# Changing a minibinder for a HEAT repeat protein

The target is a HEAT repeat protein from Stratiformator vulcanicus, possibly a single domain of it.

Target sequence: MGETQRPDPQAGSKRIMQLRGEVPTEADRARVDLAGLCRASADPDETRREQAVATIENLGTPQPEAVPVLTPLIGPDEPADSVYWAVTLLGRLGDACPDDAAEAVASALSKTYSMHVRQRAAWALGKIGIRSDSIRESVAAAAKAADSRLARLAERAIDQG

Starting binder: MTRRELEDLRDEVYPDYQIARGGNPTPEDFRRDARRRLPELSEADLAELVELMMEEFRQDQRQ

In silico complex, binder last:
């Protein structure tokens, strides 16, 4: 029996995982409540926020099965920090991120979001790749933004793809 | 690491620290936080990453 060849869902995060010197085990990834972590990053309690953020920082690339859990967390009524981390985790999937999740990430470029969320969405689209003409238009508009970091990240996303 | 690779790391990790940190981070704060997250990073690459993060922070301070 040969092993089937499978896309590496961690391609976009491989460099950081190598520099960390750790890779989360399959059991660790299976037990993580990603929606709960993203929401806890916006919790009023500082200790709970810090614990959630530290956990997310060390997760690396989520499994593709996390997409249906993460994508609904992107919305204008959601706390900014929850959106930030959901977009971050989807961005870590890179080219393994499906097209509908890429559309959700692109929606976080909207001026209805805080600047740090918009900047993170541009970063994430650079990892994911630009999947449609609609997304390309949104990224091109962000590349003309007055905020220099948003413009830089959007330009990087266009150059990558 | 190449300069391009370090800039990609900066773009990935600096916003995490910006969100998590209030107040007035020092270069030592950035160095400590980056090392915690990236324990295998060489000393030379860490120093350059911290410089990139400080450049980004100084731009934020200038408005």
């Amino acid at each position: 029996m040969g092993e089937t060849q499978r896309p590496d869902p961690q391609a976009g995060s491989k460099r950081i995982m190598q520099l960390r010197g750790e890779v989360p085990t399959e059991a660790d990834r299976a037990r993580v409540d990603l929606a709960g972590l993203c929401r806890a990053s916006a919790d009023p309690d500082e200790t709970r926020r810090e614990q959630a953020v530290a956990t997310i920082e060390n997760l690396g690339t989520p499994q593709p099965e996390a997409v249906p859990v993460l994508t609904p967390l992107i919305g204008p009524d959601e706390p900014a920090d929850s959106v930030y981390w959901a977009v971050t985790l989807l961005g870590r999937l890179g080219d393994a991120c499906p097209d509908d999740a890429a559309e959700a990430v692109a929606s976080a470029l909207s001026k209805t979001y805080s600047m740090h969320v918009r900047q993170r969405a541009a970063w994430a689209l650079g990892k994911i790749g630009i999947r449609s003409d609609s997304i390309r238009e949104s990224v091109a508009a962000a590349a003309k933004a007055a905020d220099s970091r948003l413009a830089r990240l959007a330009e990087r996303a266009i150059d990558q793809g | 690491m190449t300069r391009r690779e370090l800039e990609d790391l900066r773009d990935e990790v600096y916003p995490d620290y910006q969100i998590a940190r209030g107040g007035n981070p020092t270069p030592e704060d950035f160095r400590r936080d980056a090392r915690r997250r990236l324990p295998e990073l060489s000393e030379a690459d860490l120093a350059e990453l911290v410089e990139l993060m400080m450049e980004e922070f100084r731009q934020d301070q200038r408005q």

Every structure and binding effect described here is computed, not measured.

## 1. What do E12F and Y14H do in the binder's first helix?

Predicted binding is much weaker, so the starting design remains the incumbent. E12 lies against target W123 and makes a backbone hydrogen bond with R120, while Y14 rests on target R149. In a shifted pose, F12 meets the target's R20 and E57, and H14 its W85 and R120. Binder D8 and D11 lose salt bridges to target R156 and R152, respectively, which may explain the cost.

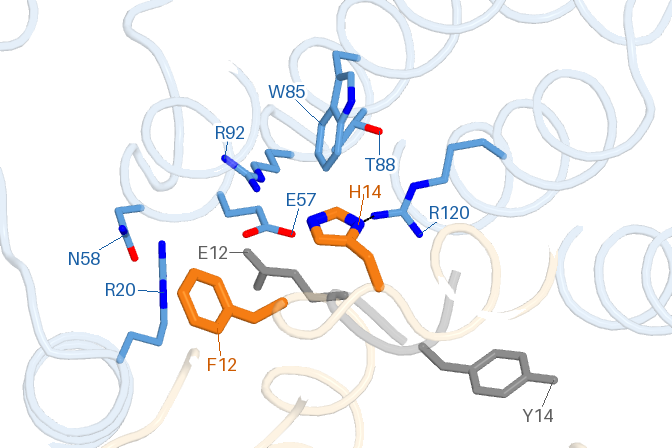
E12F and Y14H near target R20, E57, W85 and R120, with the old binder laid onto the new pose, old side chains gray, new ones orange and target residues blue. Only one of the repeated predictions is pictured each time, with dashes for its possible hydrogen bonds; some don't hold up in repeat predictions, and the text doesn't count them.

## 2. What follows from I19F, further along that helix?

Predicted binding is essentially unchanged, and the incumbent stays. I19 sits against target Y84 and H116, whereas the phenylalanine reaches only H116. Binder D11 also loses its salt bridge to target R156. A larger hydrophobic group alone seems to offer no advantage.

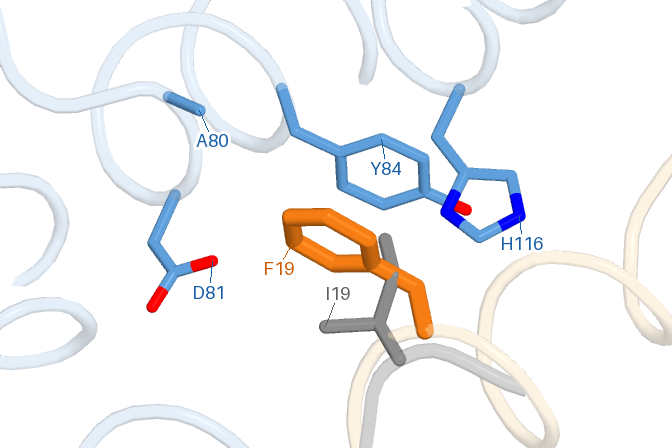
I19F beside target A80, D81, Y84 and H116.

## 3. How does the neighboring change Q18K fare?

The predicted effect is neutral, and the lysine is not kept. Q18 only grazes target R149, and K18 has no lasting contact. The flexible, charged side chain can probably stay in solvent at little cost.

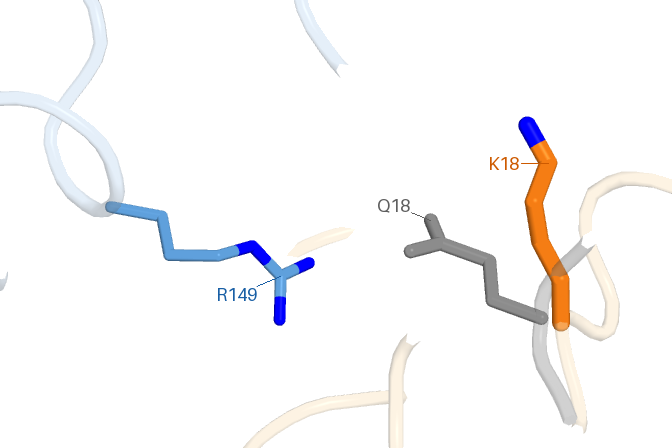
Q18K near target R149.

## 4. What happens with D8E and E12M in the first helix?

The predicted effect is strongly negative, and both are dropped. D8 forms a salt bridge with target R156, but E8, with the same charge and an extra methylene, finds no steady partner. M12 preserves the contacts with target R120 and W123. The lost bridge is a plausible cause, though neither change is tested alone.

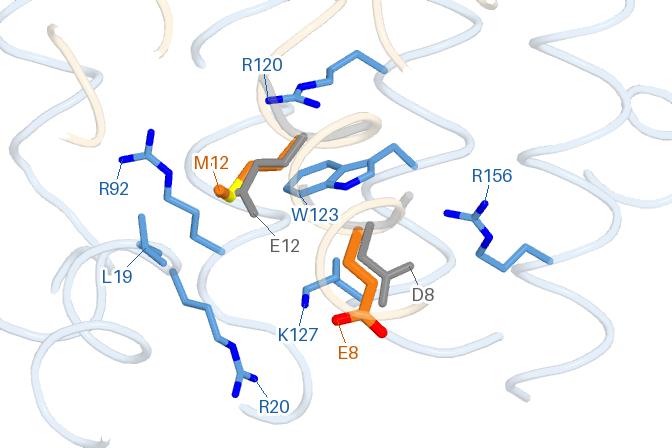
D8E and E12M with target R20, R120, W123 and R156.

## 5. What comes of I19Y in the first helix and E40Y in a loop?

Predicted binding is stronger, and this pair enters the incumbent. Y19 gives up isoleucine's packing against target Y84 and H116, while Y40 trades contact with target L19 for a light brush with R20. Elsewhere, binder R21 now lies against target H116 and hydrogen-bonds to it. The gain may be indirect, since the tyrosines' own contacts do not explain it.

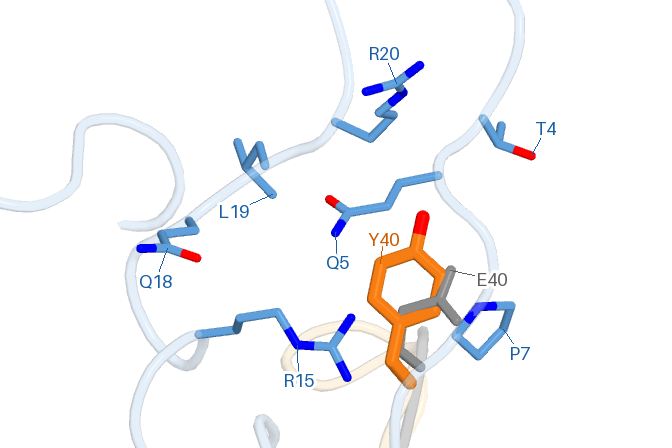
E40Y near target R15, Q18, L19 and R20.

## 6. How do the first-helix changes R10N and E12K turn out?

Predicted binding is sharply reduced, leaving the incumbent in place. R10 sits near the like charge of target R152, and E12 by target R120 and W123. The variant cannot be placed reliably, so its contacts are unknown. Lysine could be repelled by this arginine-rich surface, but its effect cannot be separated from that of R10N.

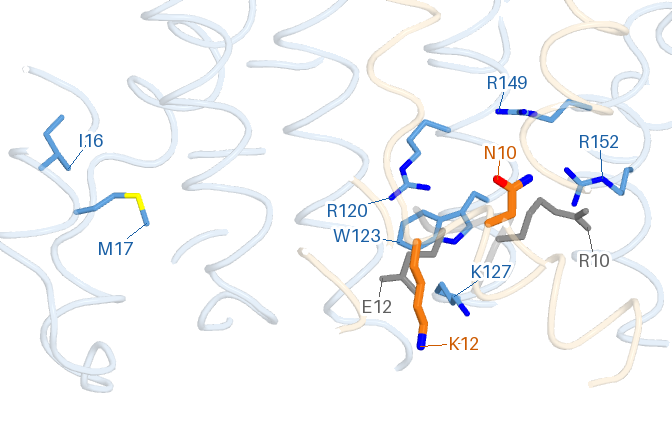
R10N and E12K with target R120, W123, K127 and R152.

## 7. What about E12M together with R21Q, also in the first helix?

The predicted effect is heavily negative, and neither carries forward. Besides altering the residue against target W123, the pair removes R21, which bridges to target D81 and hydrogen-bonds to H116. Glutamine cannot form that salt bridge, a possible cause, but no dependable pose emerges to check against.

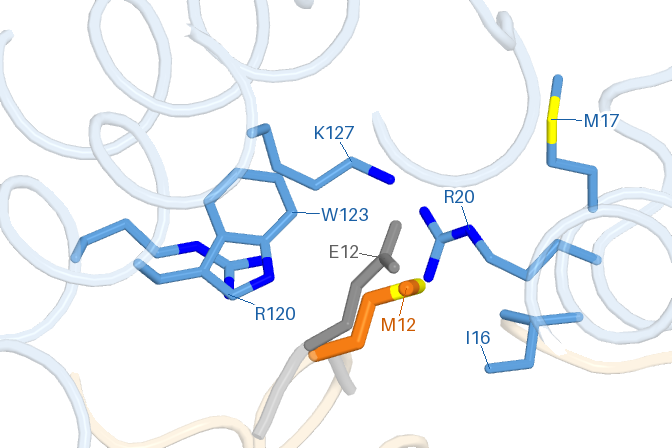
E12M near target R20, R120 and W123.

## 8. What does D16G do in the first helix?

Predicted binding is weaker, so D16 stays. The aspartate hydrogen-bonds to target Y84, lies against W85 and forms a salt bridge with R120. Glycine merely skims Y84 and H116, and new packing by binder Y17 does not appear to compensate. The loss likely reflects the missing carboxylate, and perhaps glycine's tendency to loosen helices.

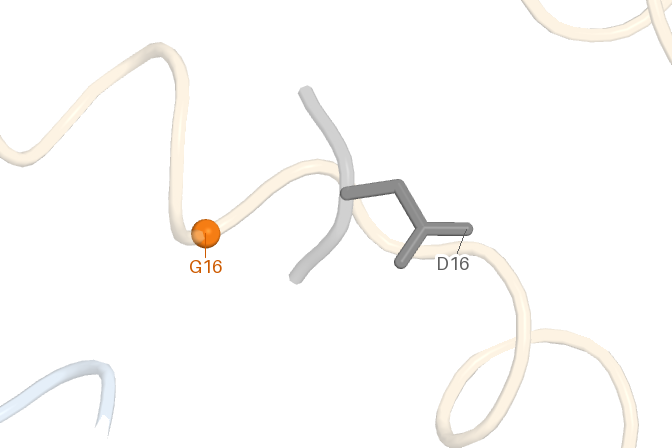
D16G with the old binder laid onto the new pose and no target residue close enough to draw.

## 9. What is the result of D33Y in the second helix?

Predicted binding is improved, making this the new incumbent. D33 has no stable contact, whereas Y33 rests against target E57 and hydrogen-bonds to it. Replacing an acid with a longer hydrogen-bond donor plausibly suits that glutamate. Binder Y19 also gains packing and hydrogen bonds with target D81, although binder P15 leaves target Y84.

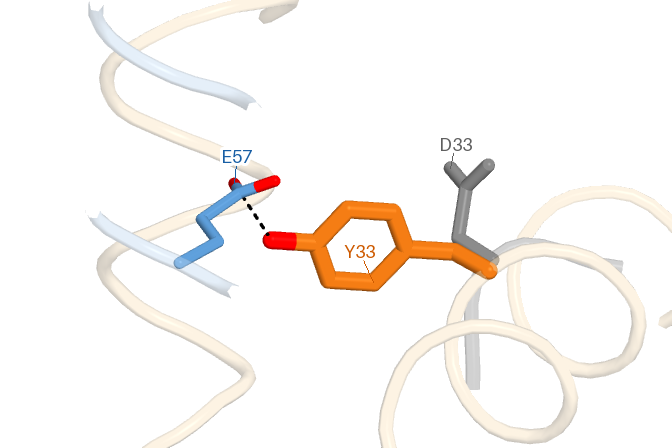
D33Y beside target E57.

## 10. How do D11E in the first helix and R36N in the second fare?

The predicted effect is negative, and the incumbent holds. E11 retains the aspartate's contacts, including salt bridges to target R152 and R156. The shorter, neutral N36 loses arginine's bridge to target E57, and binder E7 loses its bridge to target R156. These missing charge pairs may account for the decline, with neither change isolated.

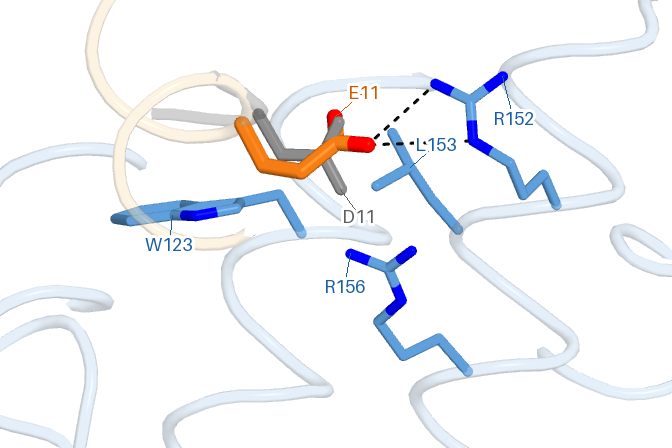
D11E among target W123, R152, L153 and R156.

## 11. What does L9W do in the first helix?

Predicted binding stays about level, and leucine is retained. L9 makes no consistent contact, while the larger tryptophan reaches target I16 and R20. The contacts do not reveal why this added packing brings no gain.

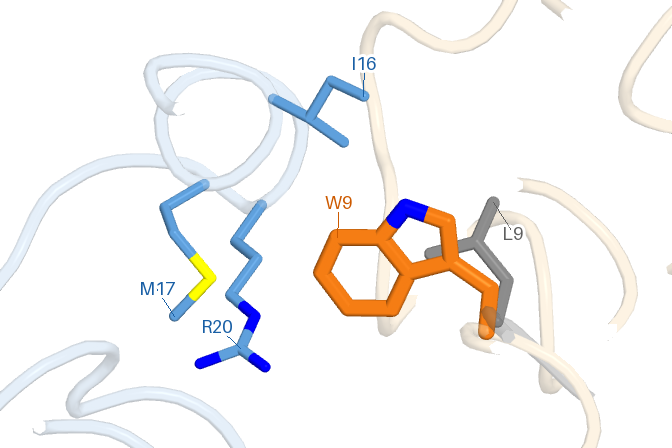
L9W near target I16, M17 and R20.

## 12. What happens with Y14K in the same helix?

Predicted binding is far weaker, so Y14 remains. Its ring lies against target R149, whereas lysine brings a positive charge near that arginine and settles against target Y84. The pose shifts, and binder D16 loses its salt bridge to target R120. Losing the ring and adding repulsion may both contribute. Histidine here also accompanied a shifted pose in round 1.

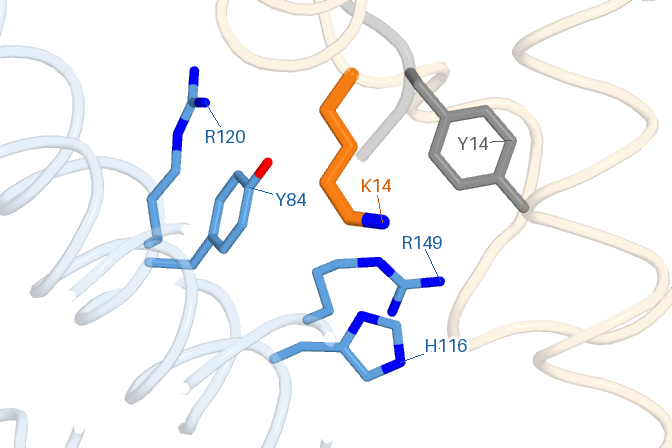
Y14K with target Y84, H116, R120 and R149.

## 13. What comes of pairing E12M with Y19W in that helix?

Predicted binding is much the same, and the pair is set aside. M12 keeps the contacts with target R120 and W123 but loses a salt bridge that E12 now makes with target R20. In a shifted pose, W19 still hydrogen-bonds to target D81, keeps tyrosine's packing partners and adds A80. Methionine's tolerance here suggests that its partner changes mattered in rounds 4 and 7, though the surrounding sequence differs.

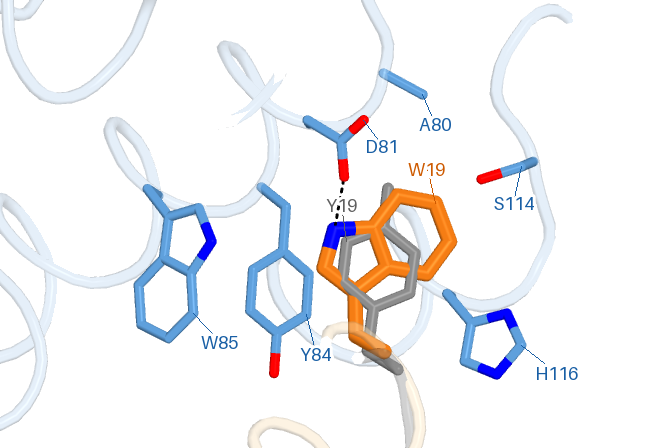
Y19W beside target A80, D81, Y84 and H116.

## 14. How does the loop change Y40F turn out?

The predicted effect is negligible, and tyrosine stays. Y40 rests on target Q18, while F40 lies against target L19 and G21, with a hydrogen bond between its backbone and that of L19. The tyrosine hydroxyl appears dispensable.

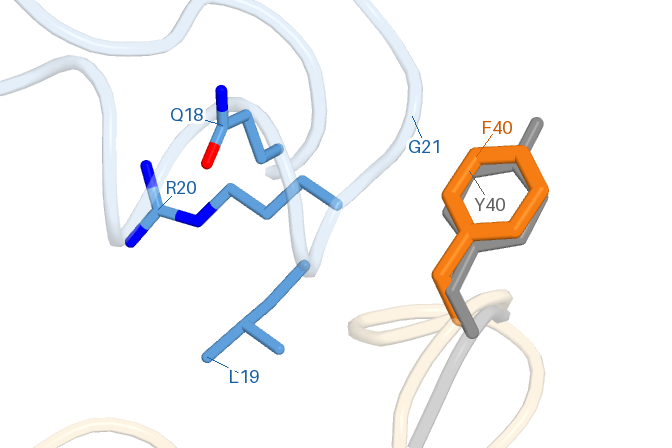
Y40F near target Q18, L19, R20 and G21.

## 15. What do P39D in that loop and Q63E at the C-terminus do?

Predicted binding is effectively unchanged, and neither is adopted. P39 touches target R20, and Q63 hydrogen-bonds to target S148. Neither acidic replacement holds a contact, which suggests that the original interactions contribute little.

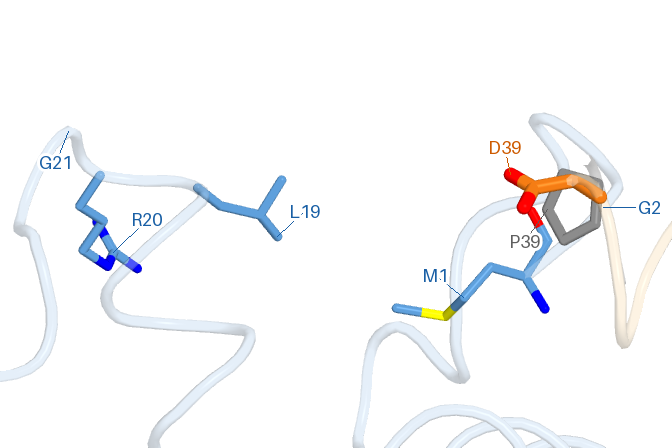
P39D near target L19, R20 and G21.

## 16. What does E12Q do in the first helix?

The predicted effect is neutral, so the incumbent stands. Glutamine keeps the packing on target W123 and the backbone hydrogen bond with R120, but gives up the salt bridge to R20. Binder E7 also loses its bridge to target R156. As with methionine in round 13, a negative charge at position 12 seems optional.

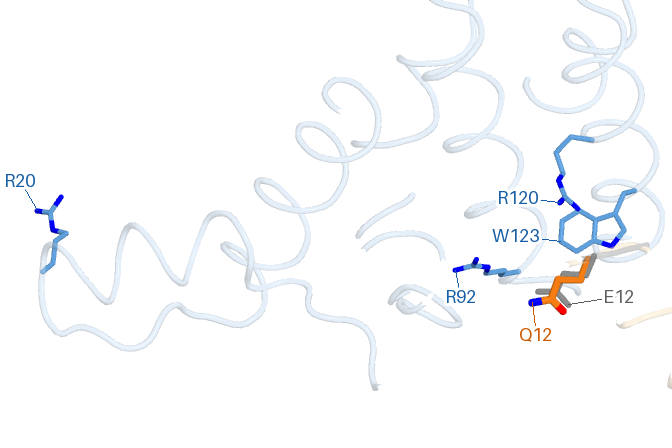
E12Q with target R20, R92, R120 and W123.

## What does this target want from a binder?

The best design overall carries I19Y and E40Y from round 5 and D33Y from round 9. Its predicted binding is stronger than the starting design's, and its interface is modelled with confidence.

Final binder: MTRRELEDLRDEVYPDYQYARGGNPTPEDFRRYARRRLPYLSEADLAELVELMMEEFRQDQRQ

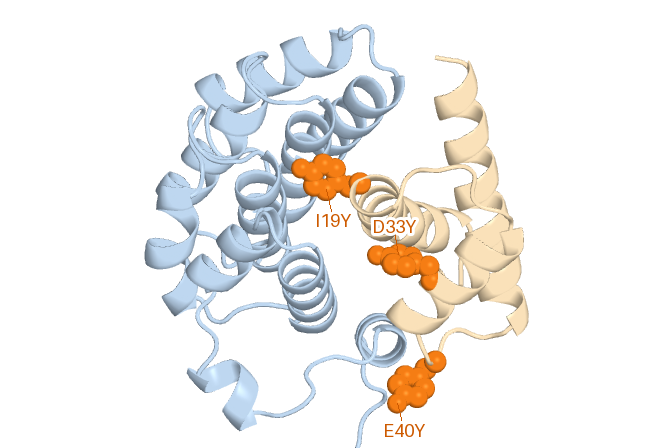
The final complex, with the target pale blue, the binder pale orange and side chains that differ from the start as orange spheres.

The predictions favor an acidic first helix facing the target's arginines. Binder D16, at target Y84, W85 and R120, has the clearest support. D8 and D11 pair with target R156, and D11 also with R152, though both were changed only in combination. Binder E56 and D60 meet target R149 but are untested.

Aromatic side chains are favored at binder position 14, where tyrosine lies against target R149, and position 19, where tyrosine or tryptophan can hydrogen-bond to target D81. Target E57 appears to suit donors and positive charge, supplied by binder Y33, R36 and R37. Binder position 40 accepts tyrosine or phenylalanine, and position 12 can hold glutamate, glutamine or, alongside W19, methionine against target W123.

The predictions argue against glycine at 16, lysine at 14 and the paired changes that remove R21 or R36 or lengthen D8. The pairs E12F with Y14H and R10N with E12K are also disfavored. Extra contact alone, as with L9W, need not strengthen predicted binding.